Researcher: How does a small helical binder cover a greasy patch while also satisfying the glutamates and backbone groups around it? That is the problem posed by this site on a gene transfer agent family protein from Alphaproteobacteria.

The target: MTISTMQFFGDAERAFALPMQQLVELERKLGCGAGAILNRLVAHQYAIADLVETIRLGLIGGGTSPFEAEALVVAYAHDRPLAEILPVALAVLEARFFGTAAAQETPSDE

The starting minibinder, 79 residues long: AATREAFIRTLPPEDKRPYAAILVSTAENARAEAERTKRELRRSSGRRSRRELRAPIRRAEGYHRVARETVAFIRRELA

The predicted pose of the binder on its target:
């Protein structure tokens, strides 16, 4: 999927994506639109929920069960410095905004 | 790239460098994962490893390219 990204999170590389269902749920949980969420992450003005819910819903959209996604964020987001969590959350959201251009299987000739 | 550049132009000037810093962190994480994978495959003699190693390396290369291009773009915007 062009909106899916692989990010190392906790102890392994994991698939993340925010297809429409997870993106709408993220907006509902955070009470604002995806653009506002992106801006807050970029500006370092995020709430804890901005990071944790983006990662949790990204795991679900990437194929992780809701139960396991909750366990993963409890294990690996709650106990880590927020500055280490921010790049993961931003990468998940950016894959939805800009696509996964950072990971290509065949490099283009420029 | 053009879409990311358009987004960056909407940011306040003080937010542009911090944004690039986050992208650099993502690139460094991907590089670290590629190195970890390389170490794991060396222990297994690497016989079937070329395809398995290519994906983490290509991801790291992609993220580094995005980070470098974004830093260069922001320097021009703020100059």
């Amino acid at each position: 999927m062009t909106i899916s990204t692989m990010q190392f999170f906790g102890d392994a590389e994991r698939a993340f994506a925010l297809p429409m269902q997870q993106l709408v749920e993220l907006e509902r949980k955070l009470g604002c639109g995806a653009g506002a969420i992106l801006n807050r992450l970029v500006a370092h003005q995020y709430a804890i929920a901005d990071l944790v819910e983006t990662i949790r819903l990204g795991l679900i959209g990437g194929g992780t069960s809701p139960f396991e996604a909750e366990a993963l964020v409890v294990a690996y987001a709650h106990d880590r410095p927020l500055a280490e969590i921010l790049p993961v959350a931003l990468a998940v959201l950016e894959a939805r905004f800009f696509g996964t251009a950072a990971a290509q299987e065949t490099p283009s000739d420029e | 790239a053009a879409t990311r550049e358009a987004f960056i132009r909407t940011l306040p000037p003080e937010d542009k460098r911090p944004y690039a810093a986050i992208l650099v962190s993502t690139a460094e994480n991907a590089r670290a994962e590629a190195e970890r994978t390389k170490r794991e495959l060396r222990r297994s003699s690497g016989r079937r490893s070329r395809r398995e190693l290519r994906a983490p390396i290509r991801r790291a290369e992609g993220y580094h390219r995005v980070a470098r291009e974004t830093v260069a773009f922001i320097r021009r915007e703020l100059a």

Modeller: Every structure and outcome here is computed, so the verdicts come from prediction, with no experiment behind them. Each variant is compared with the working design, the best so far.

Researcher: What does N29R/G62R do? Binder N29 grazes target P87, and G62 has no steady partner.

Modeller: Computed binding holds level, so the start remains the working design. R29 settles against target P87 and R62 against target A101, but these contacts bring no clear gain.

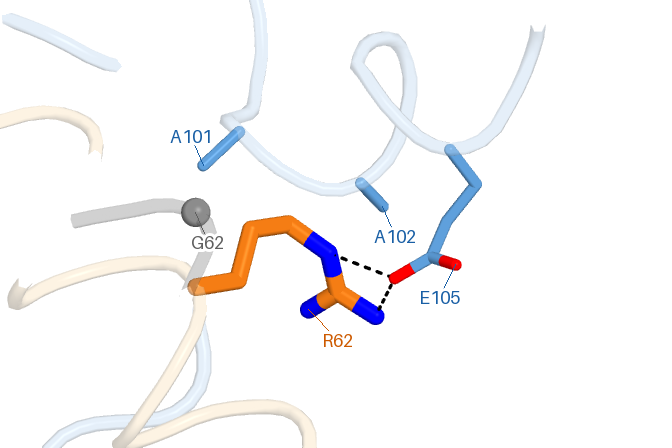
G62R near target A101, A102 and E105, with the old residue gray, the new one orange and the target blue. Here and below, any dashes link polar atoms that lie close in one sampled model; a bond that most other predictions lack is treated as absent in the text.

Researcher: And F7M/Y63M? F7, in the binder's first helix, lies against target L38, V42 and F98, while Y63 hydrogen-bonds to target T5 and Q7.

Modeller: It comes out far behind in the prediction, with no reliable placement on the target. Losing a ring from the hydrophobic patch could explain that, though either substitution may be responsible.

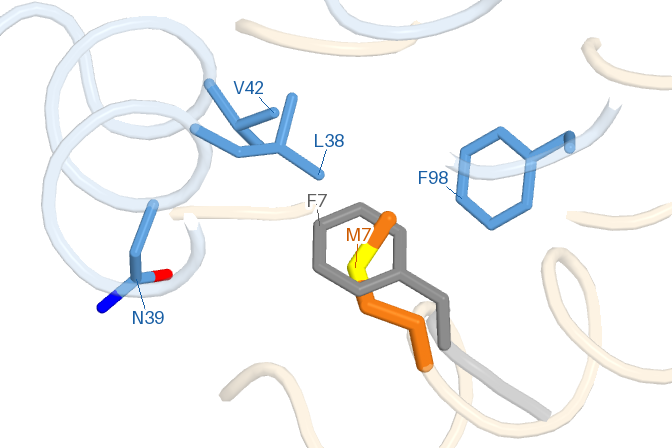
F7M beside target L38, N39, V42 and F98.

Researcher: What about T3L/P18S? T3 rests on target F98, and P18, in the second helix, brushes target V42 and H44.

Modeller: Computed binding goes up sharply, and both substitutions enter the working design. L3 stays on F98, while S18 touches target A43 and hydrogen-bonds to H44 and the V42 backbone. Binder Y19 also gains a backbone hydrogen bond with V42. Leucine may suit the aromatic surface, and replacing proline may let the helix settle closer, but their shares cannot be separated.

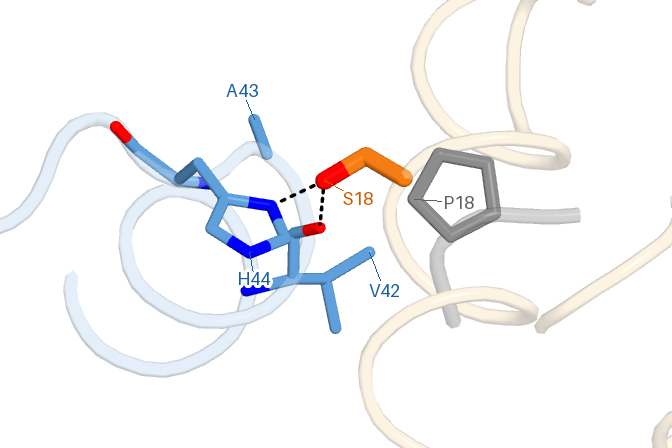
P18S beside target V42, A43 and H44.

Researcher: How does F7V/D15V fare? F7 covers the hydrophobic patch, and D15 skims target V42 and A43.

Modeller: This variant falls far behind, and its predicted placement is uncertain. Valine is probably too short to span the patch, although D15V may contribute.

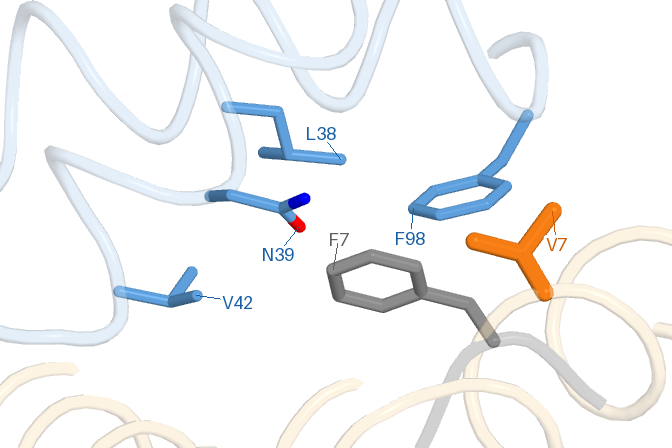
F7V with target L38, N39, V42 and F98.

Researcher: Take R4M/R58K. R4 forms a salt bridge with target E94 and leans on target F98; R58 makes no lasting contact.

Modeller: Computed binding drops steeply, leaving no dependable model of the complex. I suspect R4M, since methionine cannot pair with glutamate, whereas R58K keeps its charge.

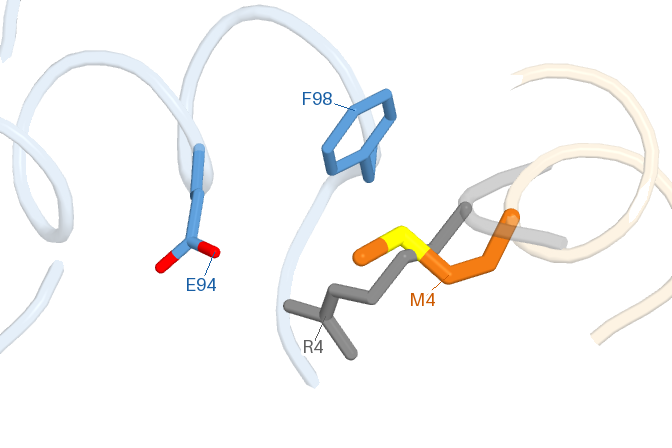
R4M, overlaid on the working design's pose, with target E94 and F98.

Researcher: What happens with L3W/R59V? L3 contacts target F98. R59, in the third helix, lies on target M6 and forms a salt bridge with target E13.

Modeller: The prediction puts it far behind. W3 only grazes F98, V59 hardly reaches M6, and the salt bridge is gone. Binder Y63 trades its hydrogen bonds to target T5 and M6 for target E94, suggesting that the lost charge or added bulk shifts the binder.

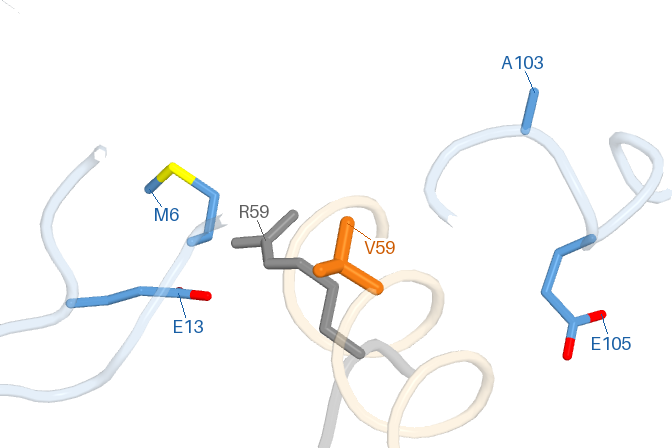
R59V with target M6, E13, A103 and E105.

Researcher: And L11V/S18T? L11, in a binder loop, touches target V42, and S18 hydrogen-bonds to target V42 and H44.

Modeller: Computed binding goes down a long way. V11 has no stable contact, and T18 touches target A43 and H44 without serine's hydrogen bonds. Binder I22 also leaves target V42 and P87, so the pair seems to loosen the packing nearby.

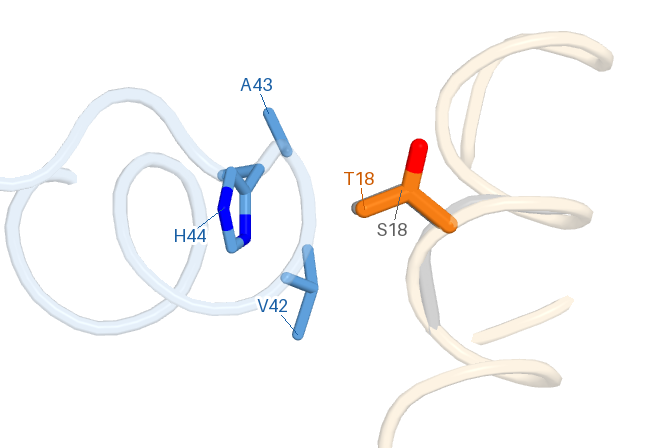
S18T next to target V42, A43 and H44.

Researcher: What of D15S/S18G? That replaces the same hydrogen-bonding serine, plus the aspartate skimming target V42 and A43.

Modeller: The prediction is essentially unchanged, and the working design stays. S15 meets target A43, while G18 only brushes V42 and H44. The hydrogen bonds of S18 appear dispensable, unless S15 compensates.

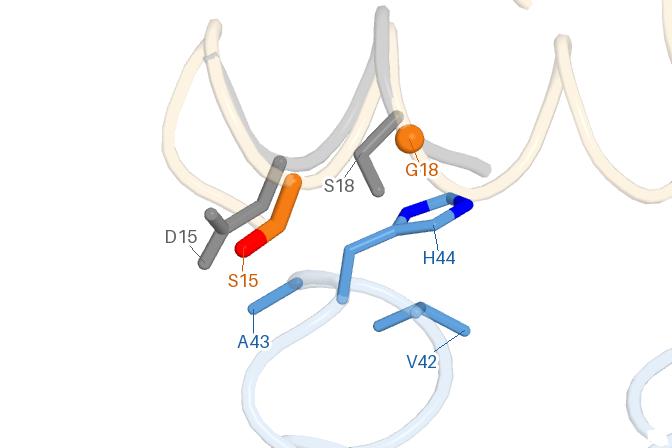
S18G and D15S with target V42, A43 and H44.

Researcher: Consider F7L/R51K. F7 sits on target L38, V42 and F98, while R51 has no regular partner.

Modeller: It lands far behind in the prediction, without a trustworthy bound arrangement. R51K is a mild change outside the interface, so the likelier cause is that leucine, though hydrophobic, lacks phenylalanine's broad, flat face.

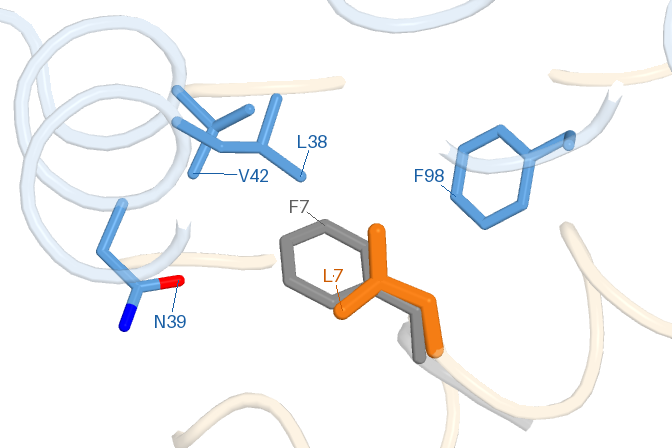
F7L near target L38, N39, V42 and F98.

Researcher: And Y19M/R51I? R51 again lacks a partner, but Y19 contacts target V42, L90 and E94, hydrogen-bonding to E94 and the V42 backbone.

Modeller: There is a large fall in computed binding, and the binder cannot be placed with confidence. Methionine has neither ring nor hydroxyl, so it probably cannot serve both the nonpolar surface and the glutamate.

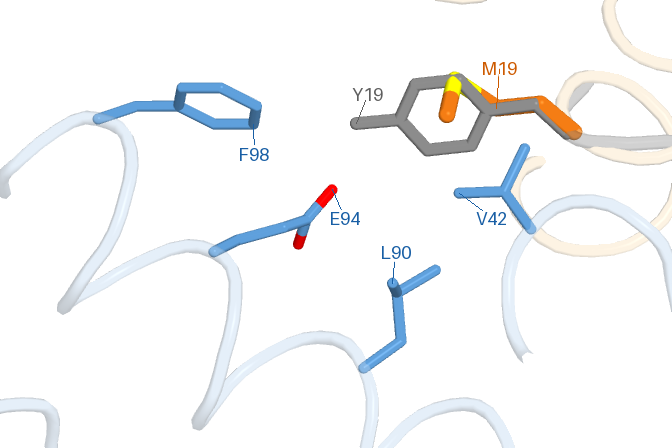
Y19M, overlaid on the working design's pose, with target V42, L90, E94 and F98.

Researcher: How about S18L/Y63E? S18 hydrogen-bonds to target V42 and H44, and Y63 to target T5 and the M6 backbone.

Modeller: That comes out behind in the prediction. L18 rests on target A43 and H44, E63 bonds to target Q7 instead, and binder Y19 loses its backbone bond to V42. A negative charge near target E13 may be unfavorable, as may leucine's bulk.

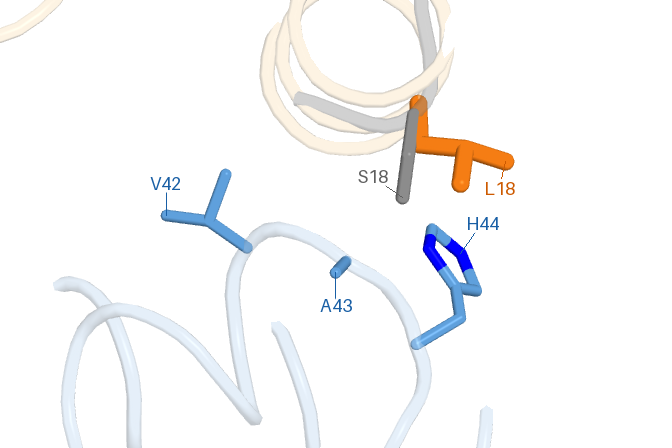
S18L alongside target V42, A43 and H44.

Researcher: What does R4F/R36I give? R4 pairs with target E94 and touches target F98; R36 lies against target F8.

Modeller: Computed binding goes far down, with no convincing complex. Phenylalanine could in principle stack on F98 but cannot form the salt bridge, which again hints that charge matters here. R36I may add to the loss.

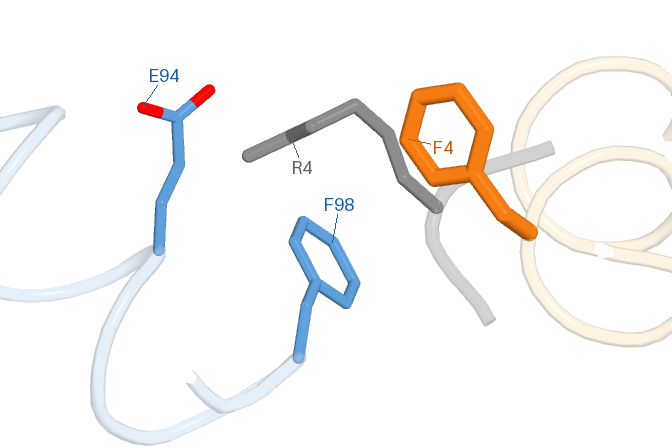
R4F, overlaid on the working design's pose, with target E94 and F98.

Researcher: And E33H/Y63R? E33 rests on target F8, while Y63 lies on target M6, hydrogen-bonding to its backbone and to target T5.

Modeller: This variant comes out ahead in the prediction and becomes the working design. H33 touches target F8 and E13; R63 keeps the M6 backbone bond and adds a salt bridge to E13. Removing an acid and adding a base plausibly suits that glutamate, though neither substitution is tested alone.

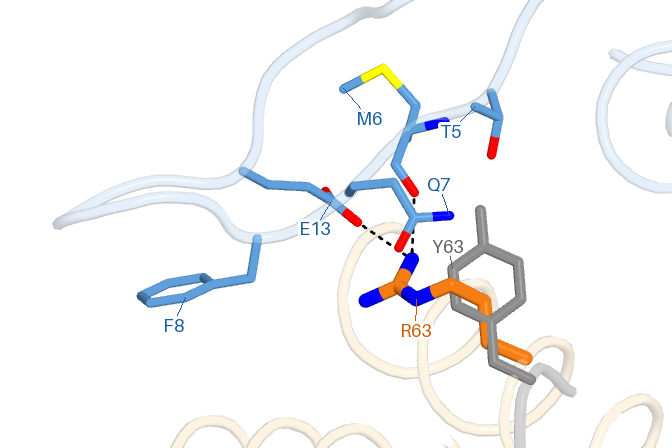
Y63R with target T5, M6, Q7, F8 and E13.

Researcher: What about L11G/R59A? L11 touches target V42, and R59 contacts target M6 while pairing with target E13.

Modeller: Computed binding falls heavily. Neither new residue keeps a steady hold on the target, and a new hydrogen bond from binder H33 to E13 apparently cannot replace the lost packing and salt bridge.

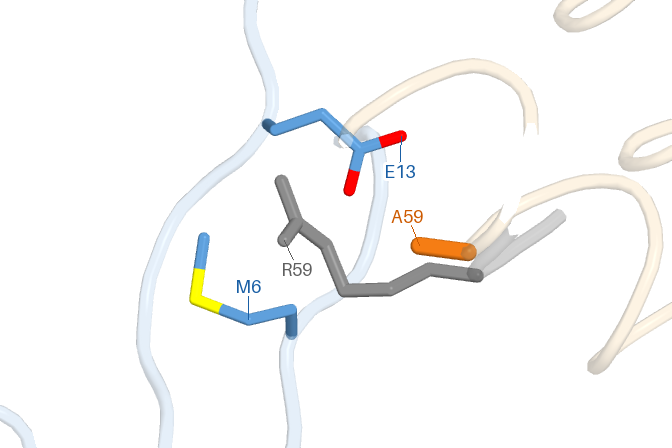
R59A near target M6 and E13.

Researcher: Take D15T/S18K. Both old residues touch target A43, and S18 has its hydrogen bonds to target V42 and H44.

Modeller: The prediction is roughly a tie, so neither is kept. T15 meets V42 and A43, while K18 lies along A43 and H44, with a backbone hydrogen bond to H44. These positions seem to tolerate quite different side chains.

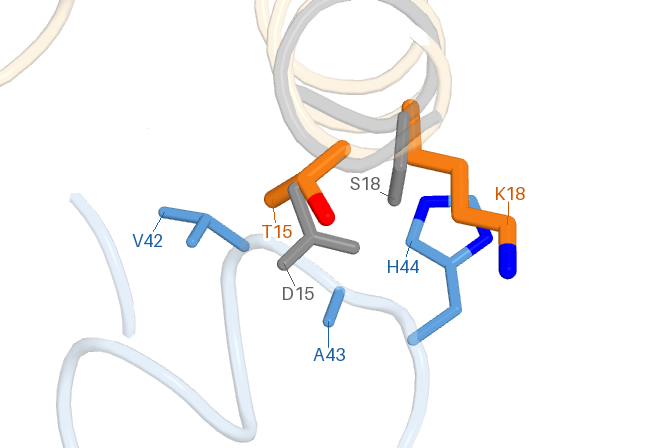
S18K and D15T beside target V42, A43 and H44.

Researcher: And H33N/P56Q? H33 contacts target F8 and E13, and P56 just reaches E13.

Modeller: Computed binding hardly moves, and the working design stands. N33 retains F8 as Q56 takes up contact with E13, while binder E52 comes near that like charge. Small gains and losses may cancel.

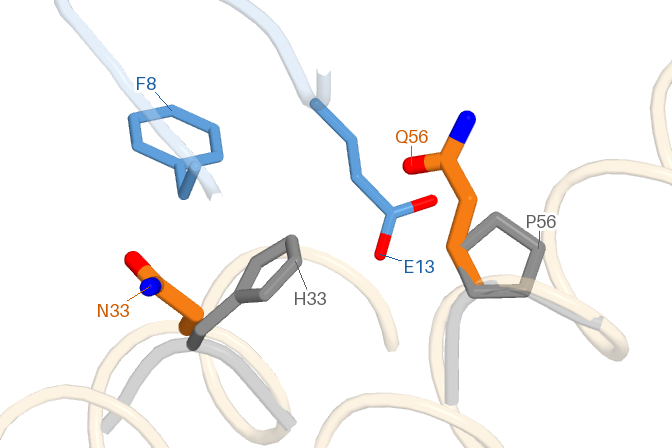
H33N and P56Q with target F8 and E13.

Researcher: How does S18V/R59Y compare? S18 hydrogen-bonds to target V42 and H44, and R59 has its salt bridge to target E13.

Modeller: Computed binding goes down. V18 touches target V42, A43 and H44, and Y59 covers target M6 and E13, but those hydrogen bonds and that salt bridge disappear. Packing alone probably cannot replace arginine's charge, though valine may share the blame.

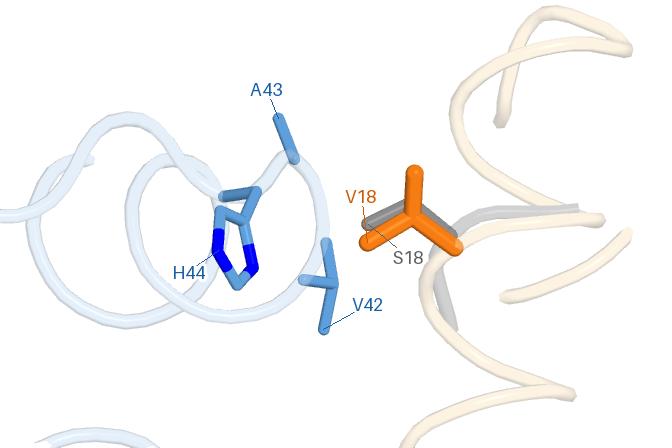
S18V against target V42, A43 and H44.

Researcher: What about L3A/A21E? L3 lies on target F98, and A21 has no consistent contact.

Modeller: It comes out about level in the prediction and is not carried forward. A3 scarcely reaches F98, and E21 only grazes target H44. Leucine's packing therefore seems to contribute little, unless E21 offsets its loss.

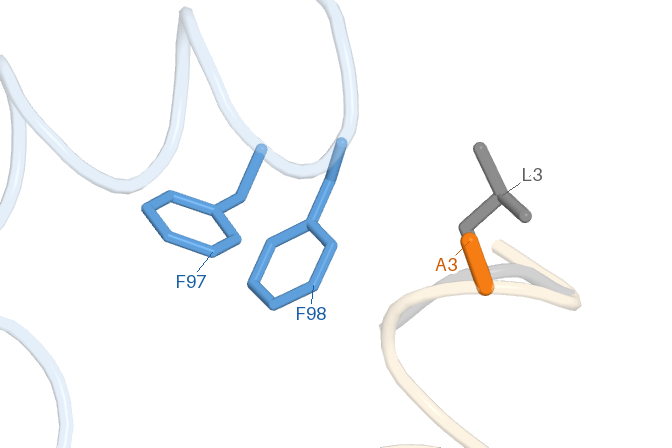
L3A near target F97 and F98.

Researcher: Which design is best overall?

Modeller: The one carrying T3L/P18S/E33H/Y63R, which is far ahead of the start in computed binding and has a confidently predicted interface.

Its sequence: AALREAFIRTLPPEDKRSYAAILVSTAENARAHAERTKRELRRSSGRRSRRELRAPIRRAEGRHRVARETVAFIRRELA

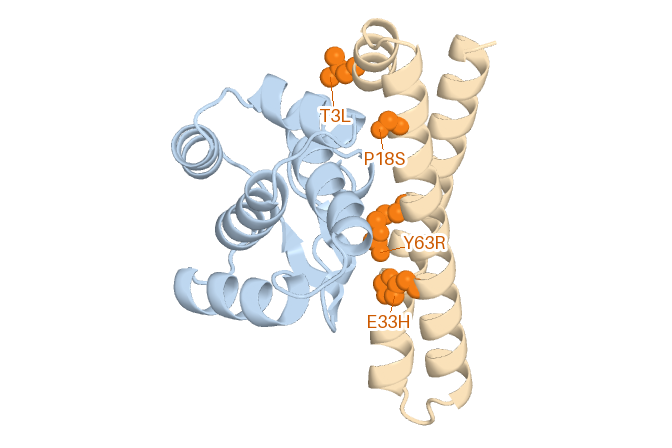
The final complex, with the target pale blue, the binder pale orange and side chains that differ from the start as orange spheres.

Researcher: So what does this target want from a binder?

Modeller: Substitutions come in pairs, so individual roles are inferred. On the target's hydrophobic helices, the predictions favor the binder's aromatic F7 and Y19, supported by L11 and I22. They also favor partners for the target's glutamates: binder R4 and the Y19 hydroxyl for target E94, and binder R59 and R63 for target E13, with a neutral polar residue at position 33.

Binder positions 3 and 15 look more forgiving. At 18, variants with serine, glycine or lysine hold up, while those with threonine, valine or leucine trail, possibly through their accompanying substitutions. Above all, the predictions argue against removing the rings at 7 and 19, shortening L11, or giving up the positive charge at 4 or 59.